# Designing an antibody Fv against ribonuclease VapC

The target is ribonuclease VapC from Actinomycetota: MLVADTSAWVEYLRRTESPAHHALRAAVARDEVVLPEPVKAELLVGARSSAEFRDLQRMLDGLPVALVHPRDDFDAAVDVYRRCRAVGITPRGLVDCLLAAMVLRSDHSLLHSDRDLTSIASVMGIPVAAGSLAG

The starting Fv, numbered sequentially along each chain, is: VH: EVQLVESGGGLVQPGGSLRLSCAASGFTFSDYRIHWVRQAPGKGLEWVARIYPEEGYTRYADSVKGRFTISADTSKNTAYLQMNSLRAEDTAVYYCARSEFTEFVPANFFDYWGQGTLVTVSS VL: DIQMTQSPSSLSASVGDRVTITCRASQDLSGSSGNQLAWYQQKPGKAPKLLIYWASSLQSGVPSRFSGSGSGTDFTLTISSLQPEDFATYYCQQKRSPPWTFGQGTKVEIK

Predicted complex (target, then binder):
């Protein structure tokens, strides 16, 4: 299954014709996408109107959701952050580390258009899907 | 009016093959996914396979992977289920059903069903 | 796979009765705008018919005596005043993740 981060979803929603947009569109059409709770929250927070919020809710509710494992995923996110720092990479936020931790404990691959996730994925050995932003 | 009409059911021996057809009319075929759902005699409903005819994307239940192939001919608005290596447990009424696939989210509920076609696998 | 368990397996009721059927999912079906669950009616010898989608939204053409409720893992189909044409088997189905599994069914018999 494919896990797309917020940056890949933004490419999809804006129909940018980027590699991430095309990869995510194909995965959605194949029922191969899993939506992590942190990504769902970030997307919904980004809605600018009540109408946009409802449309986004409807869209995202049609996808399987990957749940955060309390404690375990947050502990793993801390480890992701510390391992990045050990090699001179500073993740800009905890959400990317949490997403990385969730993908690492799964058989999923990560689709993104985010320079920070390129770096985190390299450090942690996360499977990255074709169409993601290259370093 | 929306219609889904199944055909191709019948009696077949274990290890045999059948091809089911689902002829669709009354709606824009490219806006929908087509599913096969089966019901063994006296039993409940089991999803079998689906196709998105516009792109040709397929998905199968584990119980039929490697034995069944779903396909579609968009010029005829028809979906097919090729069933190979049939087993007694494949005996069922096979329903064709549609689900809307929109730009926002694929709807996975089955809003129209055909009347079904009976497949009997016995010696 | 998400397992769907219905209760009861069968019931008998009189015309005019309020009938309640429950469905339990092995995983949370919650979504922001609704729960990932549908209800179907199947009359003997006929194809299933969609009644309820997103746990509580009534399909077009379905009588208002049918309603769906619930959230998370526990869902209910209610028939407020049972009619003779409601003799059927009822199935819930999850739409959270493939494979899209069904409950085992609840047979409603009218006395």
């Amino acid at each position: 299954m494919l896990v797309a981060d917020t940056s890949a979803w933004v490419e999809y929603l804006r129909r940018t014709e980027s590699p991430a947009h095309h990869a995510l569109r194909a995965a959605v059409a194949r029922d191969e996408v899993v939506l992590p709770e942190p990504v769902k929250a970030e997307l919904l927070v980004g809605a600018r109107s009540s109408a946009e919020f409802r449309d986004l809710q409807r869209m995202l509710d049609g996808l399987p959701v990957a749940l955060v494992h309390p404690r375990d995923d947050f502990d793993a996110a801390v480890d992701v952050y510390r391992r990045c720092r050990a090699v001179g990479i500073t993740p800009r936020g905890l959400v990317d580390c949490l997403l990385a931790a969730m993908v690492l404990r799964s058989d999923h691959s990560l689709l993104h258009s985010d320079r920070d996730l390129t770096s985190i994925a390299s450090v942690m050995g996360i499977p990255v899907a074709a169409g993601s932003l290259a370093g | 009016e929306v219609q889904l009409v199944e055909s191709g059911g019948g009696l077949v021996q274990p290890g045999g093959s059948l091809r089911l057809s689902c002829a669709a009319s009354g709606f824009t075929f490219s806006d929908y996914r087509i599913h096969w759902v089966r019901q063994a005699p006296g039993k409940g409903l089991e999803w079998v396979a689906r196709i998105y005819p516009e792109e040709g994307y397929t998905r199968y239940a584990d119980s039929v992977k490697g034995r069944f192939t779903i396909s579609a001919d968009t010029s005829k608005n028809t979906a097919y289920l090729q069933m190979n290596s049939l087993r007694a447990e494949d005996t069922a009424v096979y329903y064709c059903a549609r689900s809307e696939f929109t730009e926002f989210v694929p709807a996975n509920f089955f809003d129209y069903w055909g009347q079904g076609t009976l497949v009997t696998v016995s010696s | 796979d998400i397992q769907m368990t219905q209760s009861p397996s069968s019931l008998s009721a009189s015309v005019g009765d309020r009938v309640t059927i429950t469905c339990r999912a092995s995983q949370d079906l919650s979504g922001s705008s609704g729960n990932q669950l549908a209800w179907y009616q199947q009359k003997p010898g006929k194809a299933p018919k969609l009644l309820i989608y997103w746990a509580s939204s009534l399909q077009s053409g379905v009588p208002s005596r049918f309603s769906g409720s619930g959230s998370g893992t526990d869902f209910t189909l209610t028939i407020s005043s049972l009619q003779p044409e409601d003799f059927a088997t009822y199935y819930c189905q999850q739409k959270r993740s493939p494979p899209w599994t069904f409950g085992q069914g609840t047979k409603v018999e009218i006395k």

All structures and binding effects here come from computational prediction, and none has been measured.

## CDR-H2 and the light-chain loops

When heavy E55->D is modeled, the complex with the target is destabilized. This shortens an acidic side chain in CDR-H2, but neither version docks reliably, so no contact explains the loss. The starting design remains the current lead.

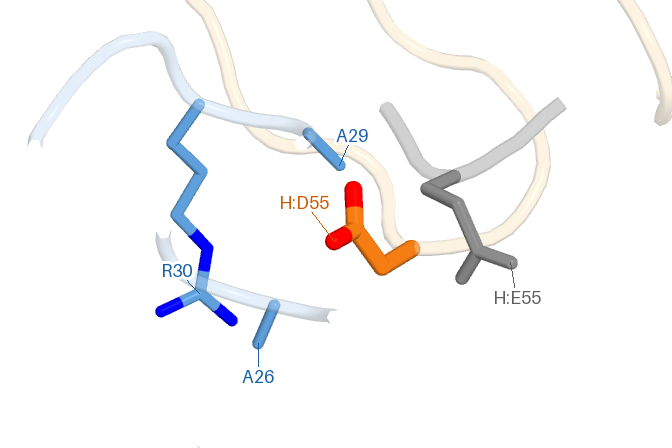
Heavy E55->D with target A26, A29 and R30, showing the old side chain in gray, the new in orange and target residues in blue. Each close-up shows one of several predicted models, with close polar atoms joined by dashes; some don't hold up in repeat predictions, and the text doesn't count them.

With light S33->I in place, predicted binding is about the same as for the current lead. Trading a CDR-L1 hydroxyl for a branched hydrocarbon leaves the docking unresolved, and serine stays.

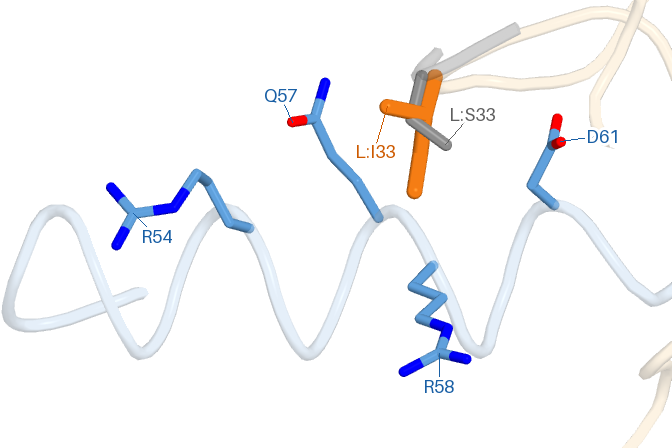
Light S33->I with target R54, Q57, R58 and D61.

Judged against the current lead, the heavy Y57->W candidate has a looser predicted hold. The larger ring in CDR-H2 brings no settled binding mode.

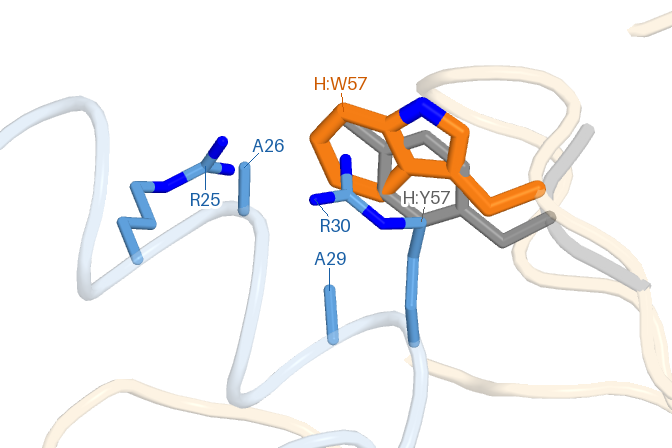
Heavy Y57->W with target R25, A26, A29 and R30.

Modeling light P98->A destabilizes the complex. Removing proline may loosen CDR-L3, though there are no dependable contacts to check that against.

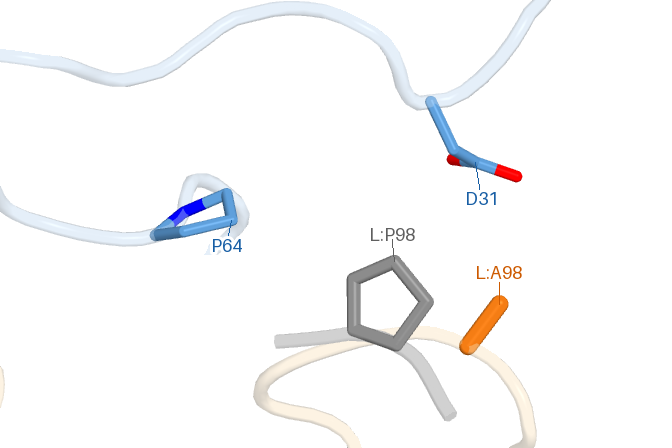
Light P98->A with target D31 and P64.

## CDR-H3

With heavy E103->L, binding is predicted to be weaker. A carboxylate gives way to a hydrophobic group of similar size, and the Fv's placement remains uncertain.

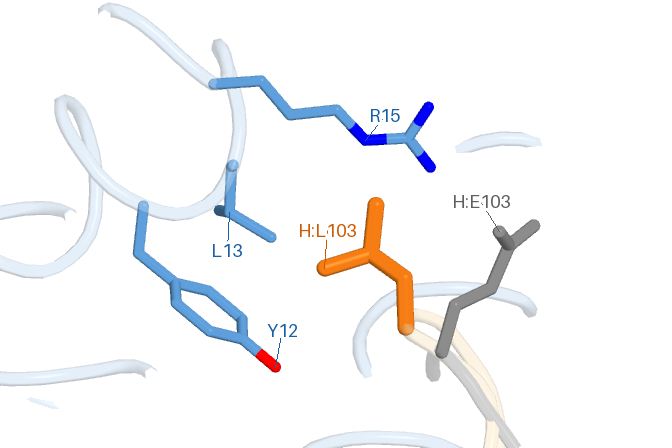
Heavy E103->L with target Y12, L13 and R15.

The heavy P106->S candidate also has a looser computed hold than the current lead. Serine is more polar and permits more backbone motion, but without a trustworthy pose we cannot say which matters.

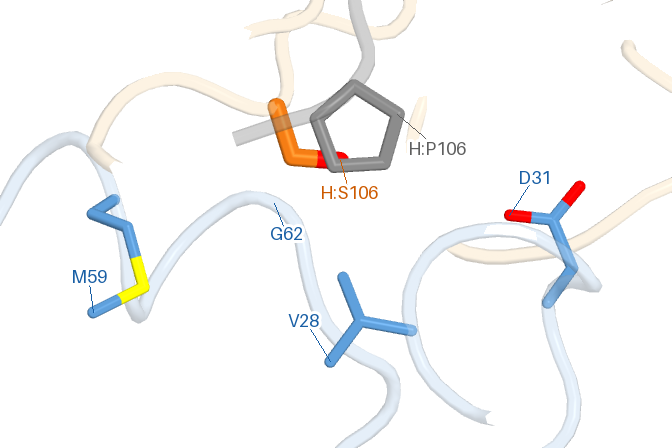
Heavy P106->S with target V28, D31, M59 and G62.

## CDR-L3 and CDR-L1

When light S97->T is modeled, the complex is essentially unaffected. The extra methyl group in CDR-L3 does not settle the docking and is not retained.

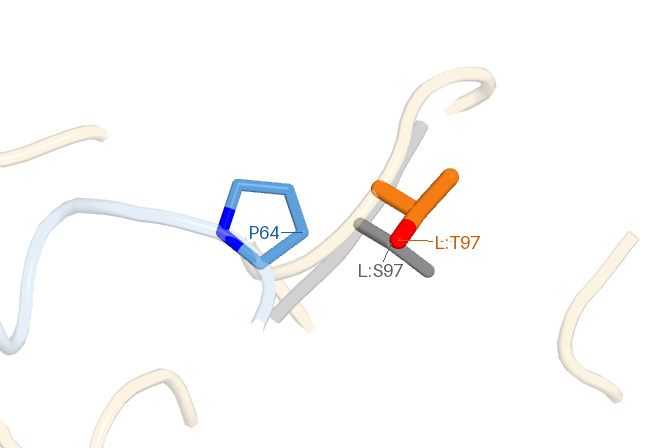
Light S97->T with target P64.

With light Q36->E, predicted binding is weaker. The mutation adds negative charge to CDR-L1 with little change of shape, so charge is the natural suspect, although neither model is firm enough to show a repulsion.

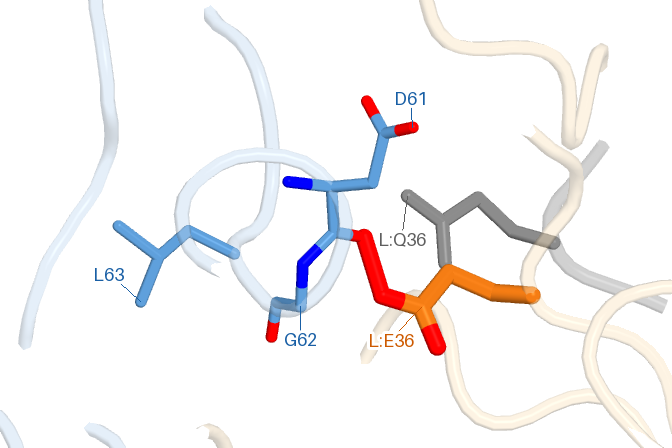
Light Q36->E with target D61, G62 and L63.

Against the current lead, the light G34->R candidate's predicted hold is far firmer. For the first time there is a credible pose, in which light R34 packs against target D61 and makes a backbone hydrogen bond to it. Arginine suits an acidic neighbor, and replacing glycine may also steady CDR-L1. This candidate becomes the current lead.

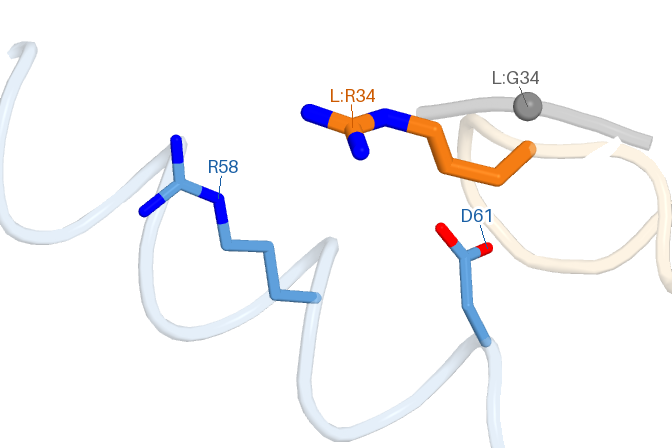
Light G34->R with target R58 and D61.

Modeling light P98->R greatly destabilizes the complex. The proline only grazes target D31, and an arginine might seem a good partner for that acid, yet the docking becomes unreliable again. Together with the alanine result, this suggests that proline matters for the shape of CDR-L3.

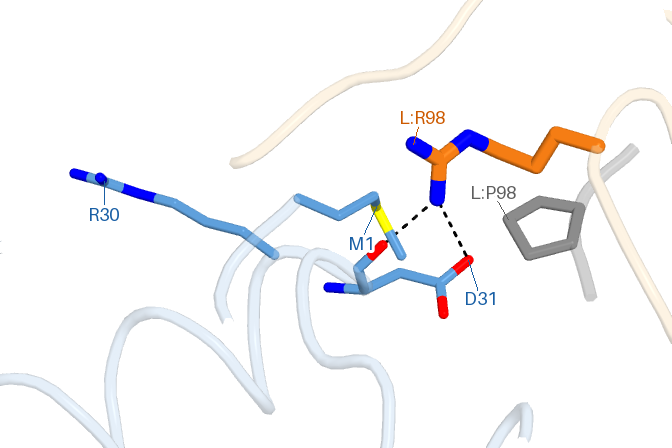
Light P98->R with target M1, R30 and D31.

## CDR-H3 and the surrounding loops

With heavy E103->I, predicted binding is far weaker. In the current lead, the glutamate forms a salt bridge with target R15, lies against target Y12 and makes a backbone hydrogen bond to that tyrosine. With isoleucine, no convincing pose survives. Like leucine earlier, it cannot pair with arginine, which probably explains the loss.

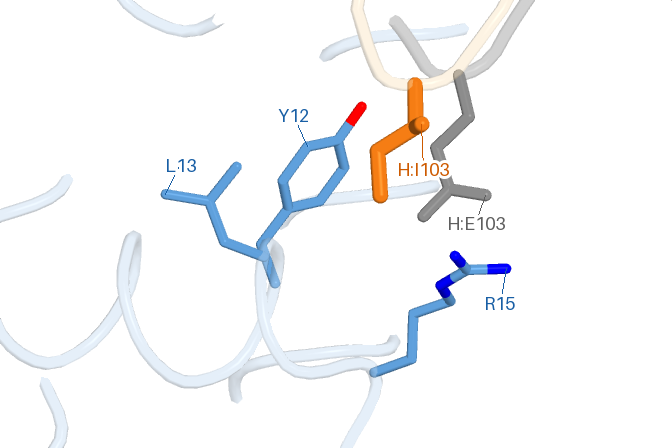
Heavy E103->I with target Y12, L13 and R15.

The heavy F104->L candidate has a firmer computed hold and becomes the current lead. The phenylalanine rests against target R15 and M59, whereas the leucine only brushes M59. Elsewhere, heavy E103 gains packing against target R25, and light R96 loses its packing against target V65. Position 104 itself touches less, so the benefit may be indirect, with the smaller side chain letting its glutamate neighbor seat better.

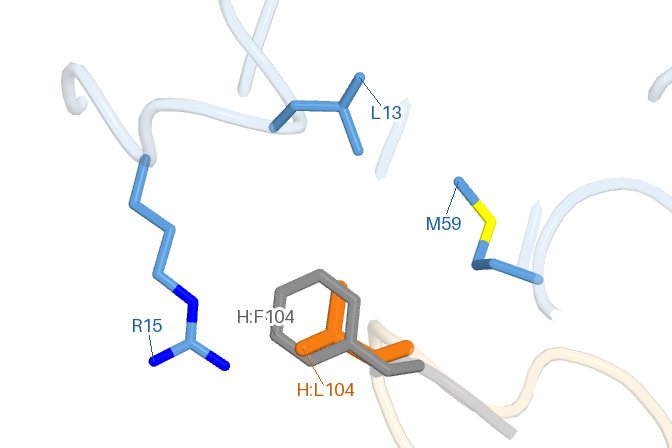
Heavy F104->L with target L13, R15 and M59.

When light P98->E is modeled, the complex is strongly destabilized. The proline now packs against target D31, and glutamate puts a second negative charge beside that acid. Light W100 also loses its contact with target D31, while light R96 loses its packing on target P64 and its hydrogen bond to the target V65 backbone. Repulsion likely adds to the damage, but since neutral, basic and acidic replacements all fare worse, loss of the proline ring is the simplest shared explanation.

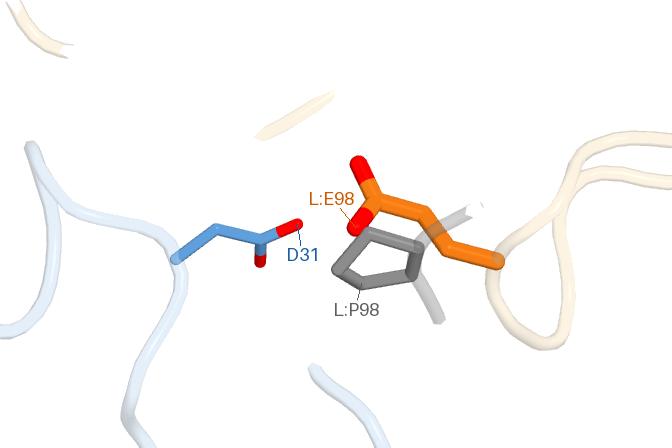
Light P98->E with target D31.

With heavy R33->L, binding is expected to be far weaker. This CDR-H1 arginine forms a salt bridge with target D31 and a hydrogen bond to the target A29 backbone. A leucine side chain can do neither, and the model no longer places the Fv with confidence. The arginine appears to be an anchor.

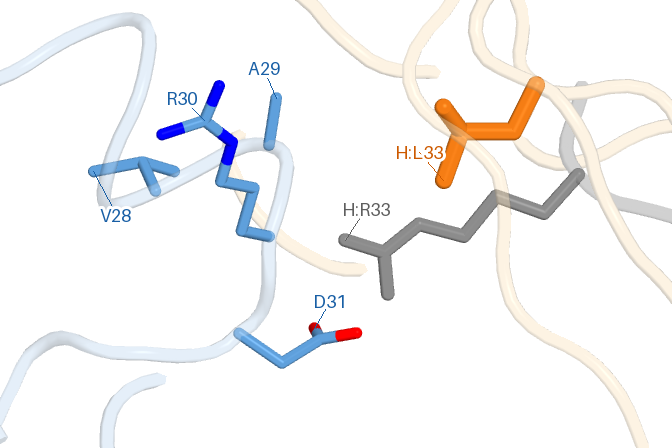
Heavy R33->L with target V28, A29, R30 and D31.

Compared with the current lead, the heavy E103->S candidate's predicted hold is far looser. By now the glutamate forms salt bridges with target R15 and R25 and a hydrogen bond with target H21, while packing against target Y12 and R25 and keeping its backbone bond to Y12. Serine manages just a hydrogen bond to target R15, and light R34 loses its backbone bond to target D61 as well. Polarity alone seems insufficient: all three replacements point to a need for glutamate's charge, and perhaps its reach.

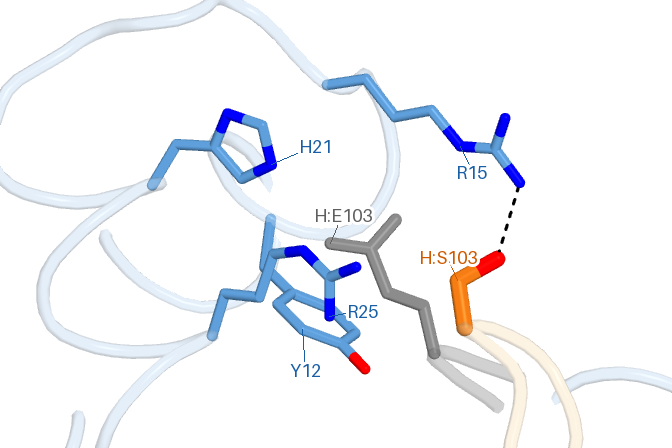
Heavy E103->S with target Y12, R15, H21 and R25.

Modeling light Q36->N stabilizes the complex, and the mutation is kept. Both amides hydrogen-bond to the target D61 backbone, so the differences lie elsewhere. Light R34 gains a hydrogen bond to the target R58 backbone and heavy E103 packs against target R15, while heavy E55 gives up a salt bridge with target R25 and light R96 loses its bond to the target V65 backbone. The shorter amide may let CDR-L1 sit more snugly. Unlike the glutamate tried earlier, it can still donate a hydrogen bond and brings no negative charge toward target D61.

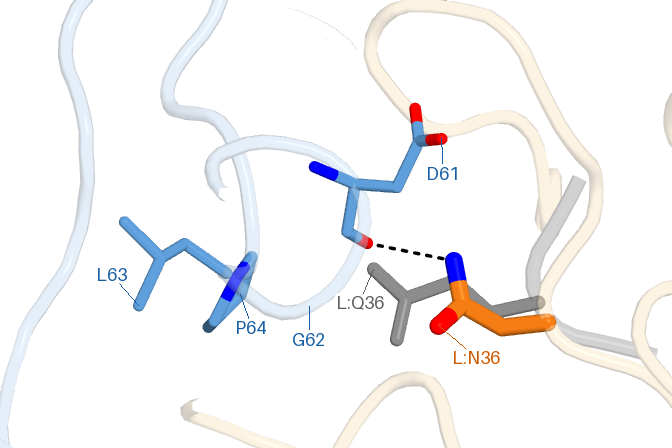
Light Q36->N with target D61, G62, L63 and P64.

## The whole interface

The best design carries light G34->R / heavy F104->L / light Q36->N, docks confidently and is predicted to bind far better than the start: VH: EVQLVESGGGLVQPGGSLRLSCAASGFTFSDYRIHWVRQAPGKGLEWVARIYPEEGYTRYADSVKGRFTISADTSKNTAYLQMNSLRAEDTAVYYCARSEFTELVPANFFDYWGQGTLVTVSS VL: DIQMTQSPSSLSASVGDRVTITCRASQDLSGSSRNNLAWYQQKPGKAPKLLIYWASSLQSGVPSRFSGSGSGTDFTLTISSLQPEDFATYYCQQKRSPPWTFGQGTKVEIK

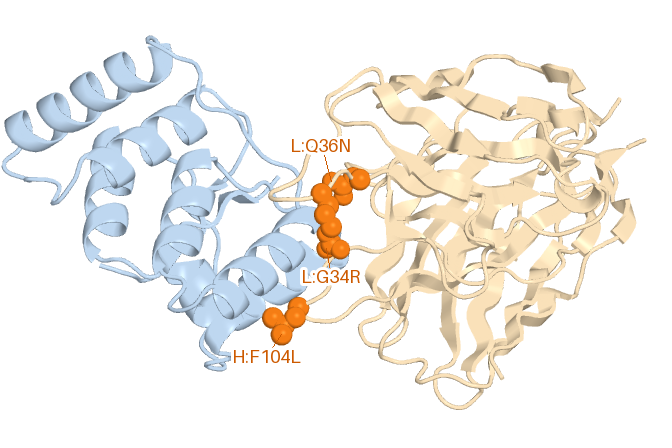
The final complex, with the target in pale blue, the binder in pale orange and the mutated side chains as orange spheres.

The predictions favor a binder that engages three charged sites. The first is target D61, which CDR-L1 surrounds with hydrogen bonds from light S32, S33, R34 and N36, while light W54 packs against it. Arginine is favored over glycine at light 34, where it ends up in a salt bridge with target D61 despite lying near the positive target R58. Light 36 does best with a short neutral amide.

The second is target D31, which takes salt bridges from heavy R33 and R50. These arginines and heavy R59 also hydrogen-bond to the target backbone between V28 and D31, and light P98 and W100 pack against the acid. The third is the basic patch of target R15 and R25, flanked by Y12 and H21, which calls for glutamate at heavy 103, with leucine preferred to phenylalanine next door at 104.

Nonpolar contacts fill in around these sites. Heavy Y52, Y57 and F101 together cover target A26 and V28 to R30, and heavy P106 lies against target M59, G62 and L63.

The models disfavor removing the charge at heavy 33 or 103, placing an acid at light 36 or 98, and replacing the proline at light 98. Losing heavy P106, enlarging heavy Y57 and shortening heavy E55 also look unfavorable, though that evidence comes only from designs whose docking is uncertain.